Nanobody variants against a molybdopterin synthase subunit

The target was the bacterial molybdopterin synthase sulfur carrier subunit.

Target sequence: MKITVKLFATLREGRGKIIEMECKEGKKIREILHDLKIEEKEVAILLKNGISSKMDVVPSCGDYLSIFPPVGGG

Starting nanobody, numbered sequentially rather than by an antibody scheme: DVQLVESGGGLVQPGGSLRLSCAASGFTFSSYAMGWFRQAPGKEREFIGSISSDGDTKFYAVSEKGRFTISRDNSKNTLYLQMNSLRPEDTAVYYCAADRHIVMRNAAYWGQGTLVTVSS

This is the structural model for those sequences.
Amino acid sequence: MKITVKLFATLREGRGKIIEMECKEGKKIREILHDLKIEEKEVAILLKNGISSKMDVVPSCGDYLSIFPPVGGG
Amino acid sequence: DVQLVESGGGLVQPGGSLRLSCAASGFTFSSYAMGWFRQAPGKEREFIGSISSDGDTKFYAVSEKGRFTISRDNSKNTLYLQMNSLRPEDTAVYYCAADRHIVMRNAAYWGQGTLVTVSS
């Protein structure tokens, strides 16, 4: 399974803006976040192909995830 | 002692291909994620890609556009980078790295590097 993950704001630190990920079929978004070392509390908005998604969703090959952290100061 | 030794660098023509190897010793290779980085003269070290300890998950910097393939052989304690469609801009010292986590924000171990020169 190949997916694209776009990270915003502080989530980019040490990871980059856009990552191509290749992994096993059936991996949930929650597991992808774990691989990226992104805690669930660091995610305010999660989009799959531009549409709000839940972390227990399994993406399909070619999907594009956008992950936004909570708004706030440092 | 942990050692990561890169090899396979050299001079290659634009459009050519090269396969880099990283031989690992001094730790349980199959328990570590591995990654490739490069540093061109006058530039900061740049992430290329990483691979999970079991090889099932791979991350790539999107700038490579599928030209590079990372793989590993845990029976040989070896990490690989297959580089295709090489360009002069790919000229750099290439480093392998090891860490417990596939996201190598601050990798635990680094190799000494192998030089890749892409020139006609």

All structures and outcomes here were computed, not measured in an experiment.

The first variant changed the binder from D to V at position 56, K to L at position 58 and F to K at position 59. The predicted verdict was strongly destabilizing for binding, so the starting design remained the baseline, the best design so far. All three positions lay in the CDR2 loop. D56 had formed a salt bridge with target K24, K58 had paired backbones with target E22, and F59 had rested against target I19, M21, D35 and L36. The variant had no reliable pose. Losing a salt bridge and putting a charge on a mostly greasy patch were both plausible causes.

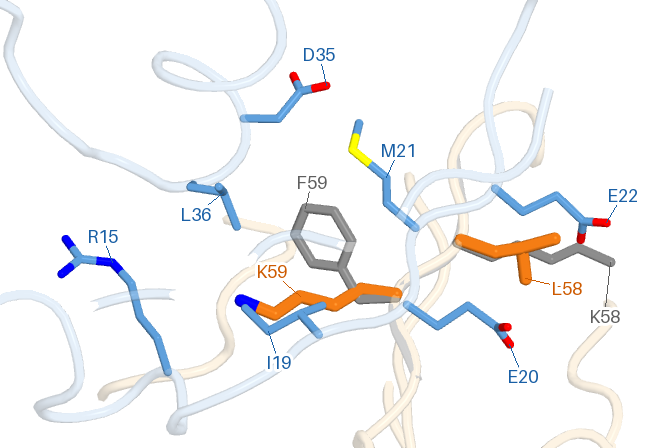
F to K at position 59 and K to L at position 58, laid onto the baseline pose near target I19, M21 and E22, with old side chains gray, new ones orange and target residues blue. Here and below, any dashes link polar atoms that lie close in one sampled model; some don't hold up in repeat predictions, and the text doesn't count them.

The variant with D to S at position 56, K to Q at position 58 and R to A at position 105 showed greatly reduced predicted binding. Binder R105, in CDR3, had touched target G14 and sat near the like charge of target R15. The new contacts could not be placed with confidence. Serine could not replace the salt bridge to target K24, though the loss could not be pinned on any one mutation.

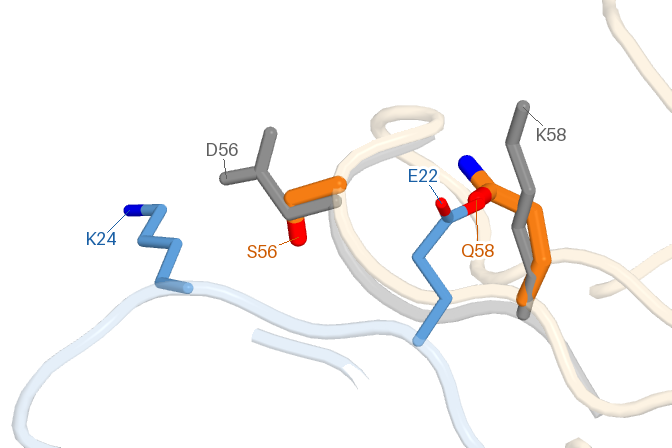
D to S at position 56 and K to Q at position 58, laid onto the baseline pose beside target E22 and K24.

In the predictions, V to E at position 103 appeared to be about neutral for binding and was not kept. This CDR3 valine had touched target L36, and glutamate reached both L36 and K37. An acid beside a lysine can be favorable, but no salt bridge appeared.

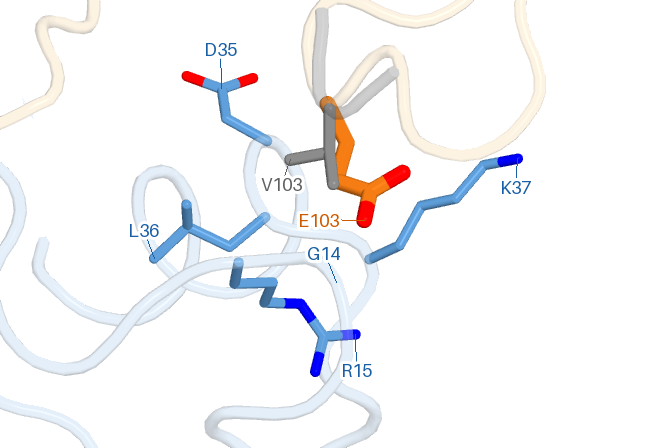
V to E at position 103, with target L36 and K37.

Against the baseline, T to L at position 57, F to Y at position 59 and R to H at position 105 were predicted to make a poorer binder. T57, in the binder's CDR2, had nestled against target M21 and C23 and hydrogen-bonded to target K27. A leucine side chain cannot make such a bond, but with three mutations and an uncertain pose, the cause stayed open.

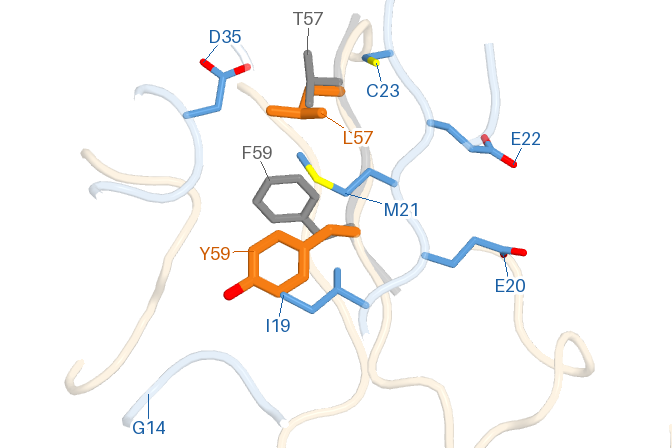
F to Y at position 59 and T to L at position 57, with target I19, M21, C23 and D35.

Comparing F to Y at position 59 alone with the baseline, the predicted binding advantage went to the baseline. Tyrosine added only a hydroxyl to the ring that had covered target I19, M21, D35 and L36, yet no dependable pose emerged. The patch may have lacked room for that group, or a partner to make up for stripping away its water.

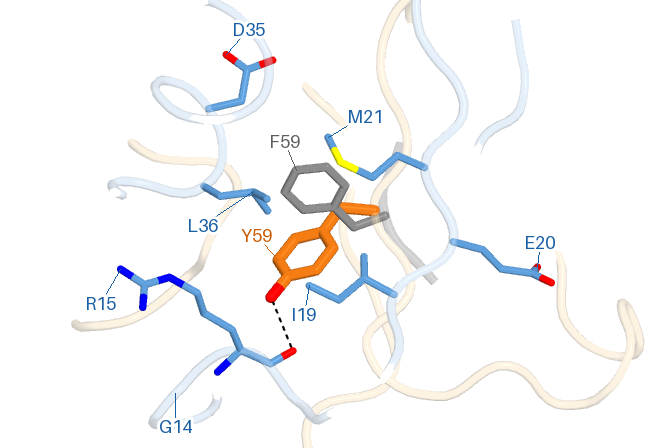
F to Y at position 59, with target I19, M21, D35 and L36.

With F to H at position 59, modelled binding dropped sharply. Histidine kept a flat ring but made it much more polar, and its placement was unresolved. Together with the tyrosine result, this suggested that an aromatic ring was not enough for target I19, M21 and L36, and that hydrophobicity mattered.

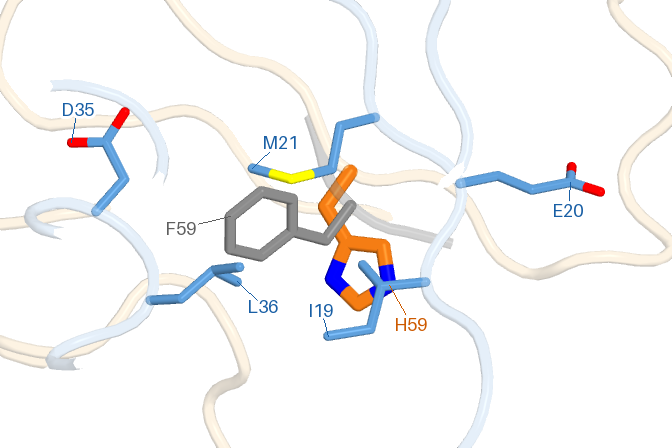
F to H at position 59, with target I19, M21 and L36.

Next came R to N at position 105. The computed verdict was roughly neutral for binding, and the baseline stood. Asparagine kept the contact with target G14 and removed the positive charge near target R15. That repulsion apparently cost little, or arginine offered something that offset it.

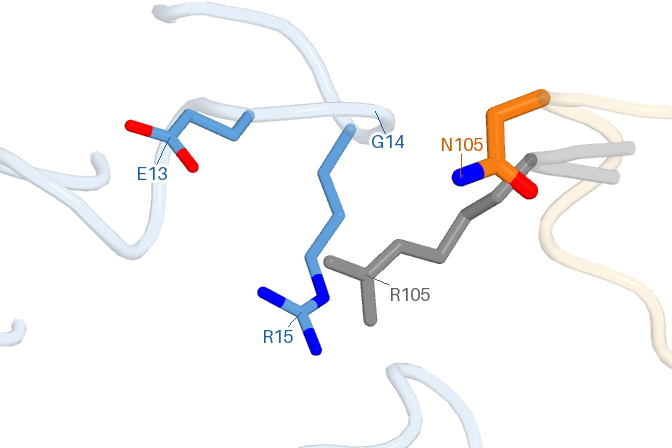
R to N at position 105, with target E13, G14 and R15.

The variant with T to K at position 57 showed much weaker predicted binding. Threonine had fitted against target M21 and C23 while bonding to K27, whereas lysine yielded no trustworthy pose. A long, positive side chain may have been both crowded there and repelled by target K27.

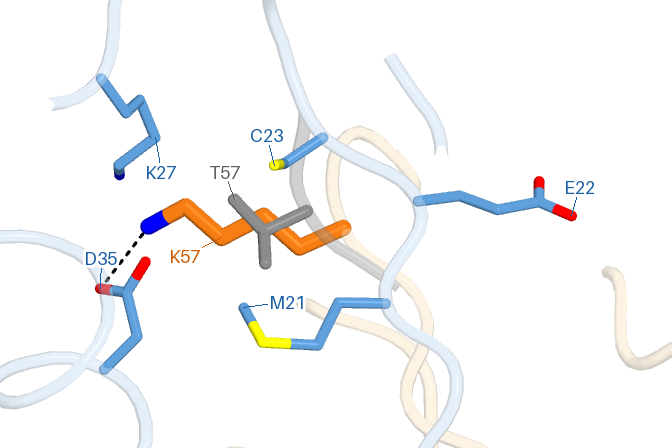
T to K at position 57, with target M21, C23 and K27.

By computation, T to I at position 57 appeared to compromise binding. Isoleucine branches like threonine but is larger and has no hydroxyl. Losing the hydrogen bond to target K27 was a possible cost in this setting, although the pose was too uncertain to confirm it.

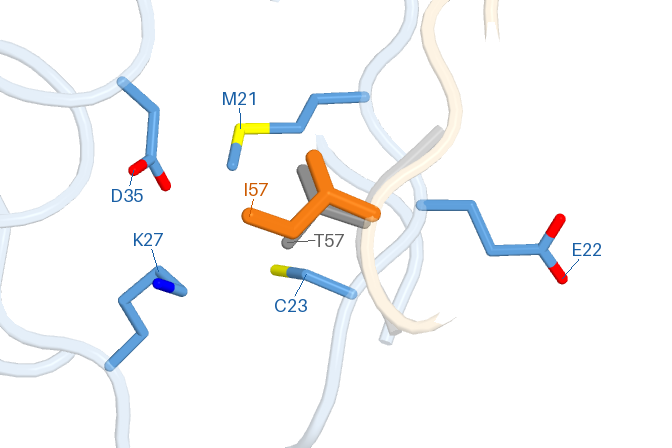
T to I at position 57, with target M21, C23, K27 and D35.

Against the baseline, T to I at position 57, D to N at position 99 and I to E at position 102 were predicted to leave binding about unchanged, and none was carried forward. Binder I57 touched target M21 and D35, giving up threonine's contacts with C23 and K27. In CDR3, position 99 had no lasting contact before or after, while E102 replaced packing against target D35 with a nearby like charge. Binder V103 gained contact with target K37. These contacts did not explain why the trio was tolerated when I57 alone was not.

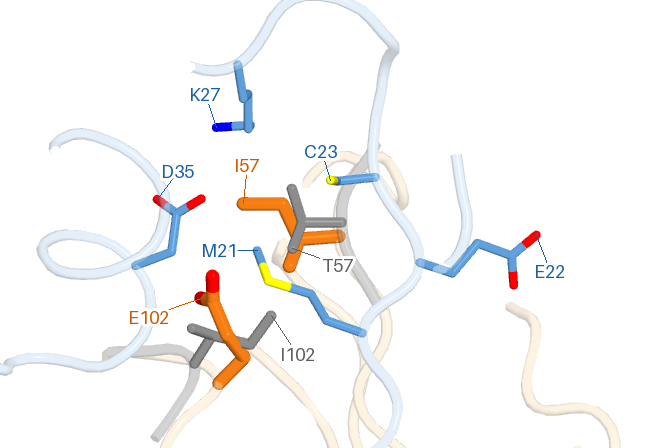
T to I at position 57 and I to E at position 102, with target M21, K27 and D35.

When D to L at position 56, I to V at position 102 and V to L at position 103 were set against the baseline, predicted binding favored the baseline by a wide margin. The original residues had met target K24, D35 and L36, respectively, and their replacements could not be reliably located. Once again a large loss accompanied removal of the D56 salt bridge, though extra bulk at position 103 could also have contributed.

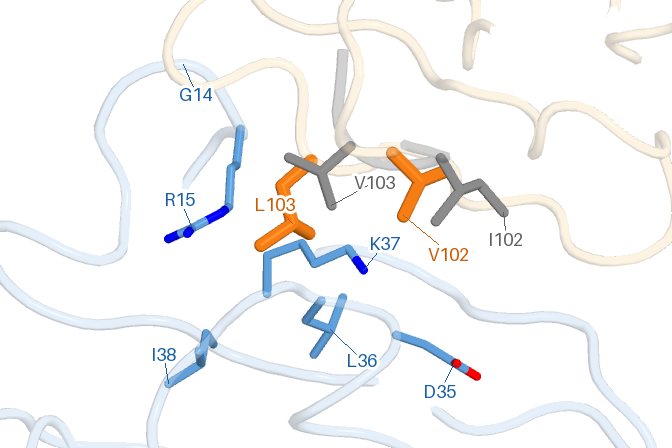
V to L at position 103 and I to V at position 102, with target D35, L36 and K37.

With V to A at position 103, modelled binding rose, and this variant became the baseline. Although smaller, alanine kept the contact with target L36 and added K37. Binder H101 gained a hydrogen bond to the backbone of target H34, and binder R105 shifted its packing from target G14 to K37. Trimming the side chain probably let CDR3 settle closer to the end of the target's helix, so that its neighbors benefited too.

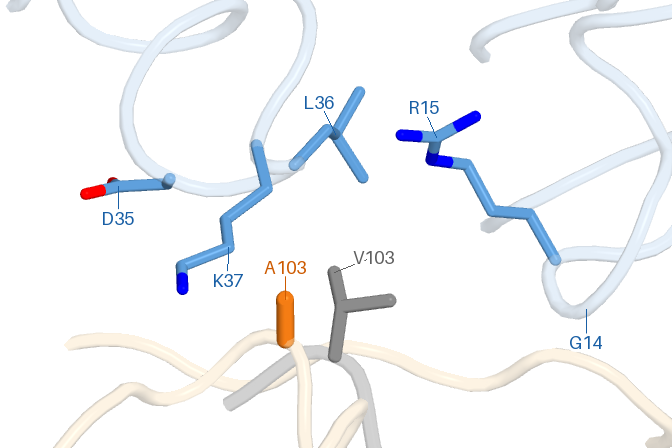
V to A at position 103, with target D35, L36 and K37.

R to N at position 105 was then tried with A103 in place. The predicted verdict was destabilizing for binding, so arginine stayed. In this baseline it hydrogen-bonded to the backbone of target E13 and lay against R15 and K37, despite their positive charges. Asparagine only grazed that region, and binder H101 lost both its bond to target H34 and its contact with D35. A previously neutral mutation had become costly, presumably because arginine now had more contacts to lose.

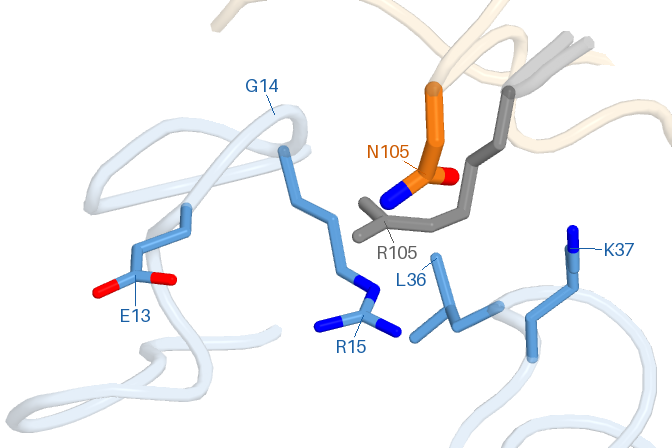
R to N at position 105, with target E13, R15 and K37.

The variant with F to M at position 59 showed improved predicted binding and became the baseline, with A103 retained. Methionine held on to target M21, D35 and L36 but let go of I19, while binder H101 gained packing against target H34. A flexible, nonpolar chain may have fitted this patch more comfortably than a rigid ring.

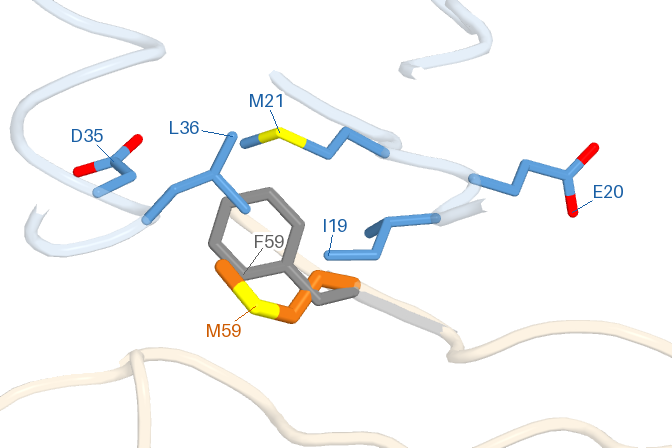
F to M at position 59, with target I19, M21, D35 and L36.

In the predictions, M to L at position 59, I to L at position 102 and R to L at position 105 together appeared to boost binding, and all three were kept. Binder L59 regained target I19, held M21 and L36, and left D35, making its partners entirely hydrophobic. L102 touched target D35 as isoleucine had. L105 gave up the bond to target E13 but lay against G14, R15 and K37 without bringing a positive charge. Elsewhere, binder Y60 gained contact with target E22, and binder H101 lost its packing against target H34. Better hydrophobic matching and less repulsion were reasonable explanations, but no single mutation could take the credit.

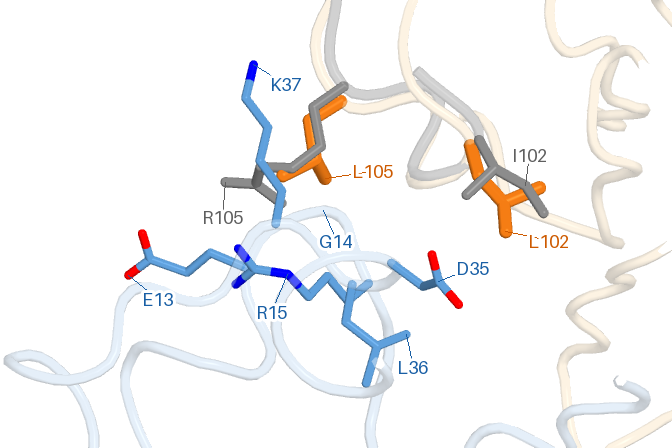
R to L at position 105 and I to L at position 102, with target G14, R15, D35 and K37.

Against this baseline, L to I at position 105 was predicted to make a poorer binder and was dropped. Isoleucine still met target R15 and K37 but no longer reached G14. Since the two side chains are the same size and similarly greasy, branching closer to the backbone was the likely problem.

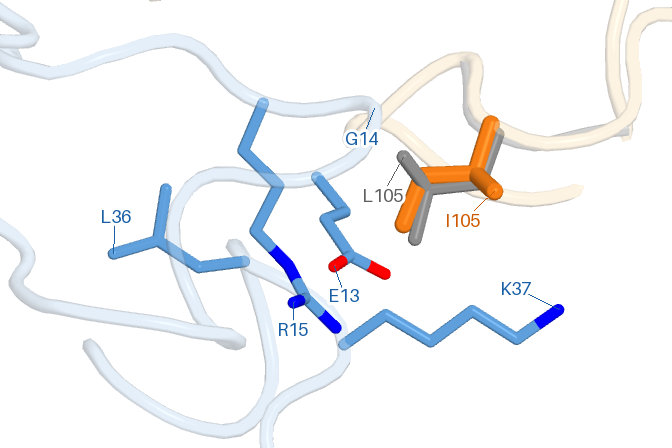
L to I at position 105, with target G14, R15 and K37.

The best design overall carried F to L at position 59, I to L at position 102, V to A at position 103 and R to L at position 105. It was predicted to bind far better than the start, with a confidently modelled interface.

Final sequence: DVQLVESGGGLVQPGGSLRLSCAASGFTFSSYAMGWFRQAPGKEREFIGSISSDGDTKLYAVSEKGRFTISRDNSKNTLYLQMNSLRPEDTAVYYCAADRHLAMLNAAYWGQGTLVTVSS

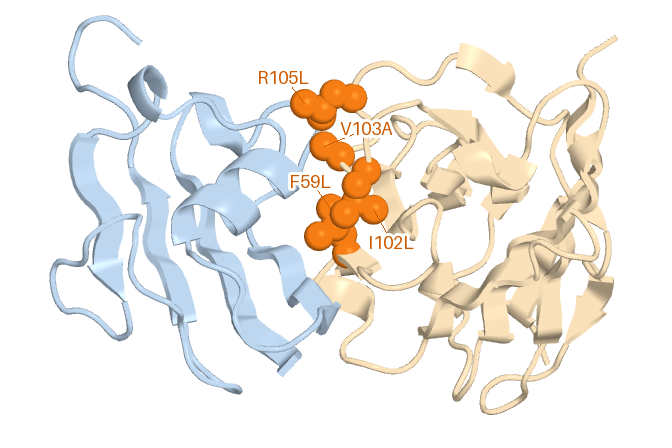
The final complex, with the target pale blue, the binder pale orange and the side chains that differ from the start as orange spheres.

The predictions favored a binder that ran along the target's strand, with binder K58, Y60 and V62 making backbone hydrogen bonds to target E22, E20 and I18. Beside that stretch, they favored aspartate at position 56 for the salt bridge to target K24, although it was never changed alone, and a small hydrogen-bonding threonine at position 57. Position 59 did best with a nonpolar, nonaromatic side chain, leucine or methionine, against target M21 and L36.

In CDR3, the favored arrangement had H101 bonded to the backbone of target H34, L102 against target D35, a small alanine at position 103 against target L36, and L105 spanning target G14, R15 and K37. The predictions argued against polar or charged groups at position 59, lysine or a lone isoleucine substitution at position 57, and combinations that removed D56. With A103 in place, they also disfavored asparagine and isoleucine at position 105, where reach and shape both seemed to matter.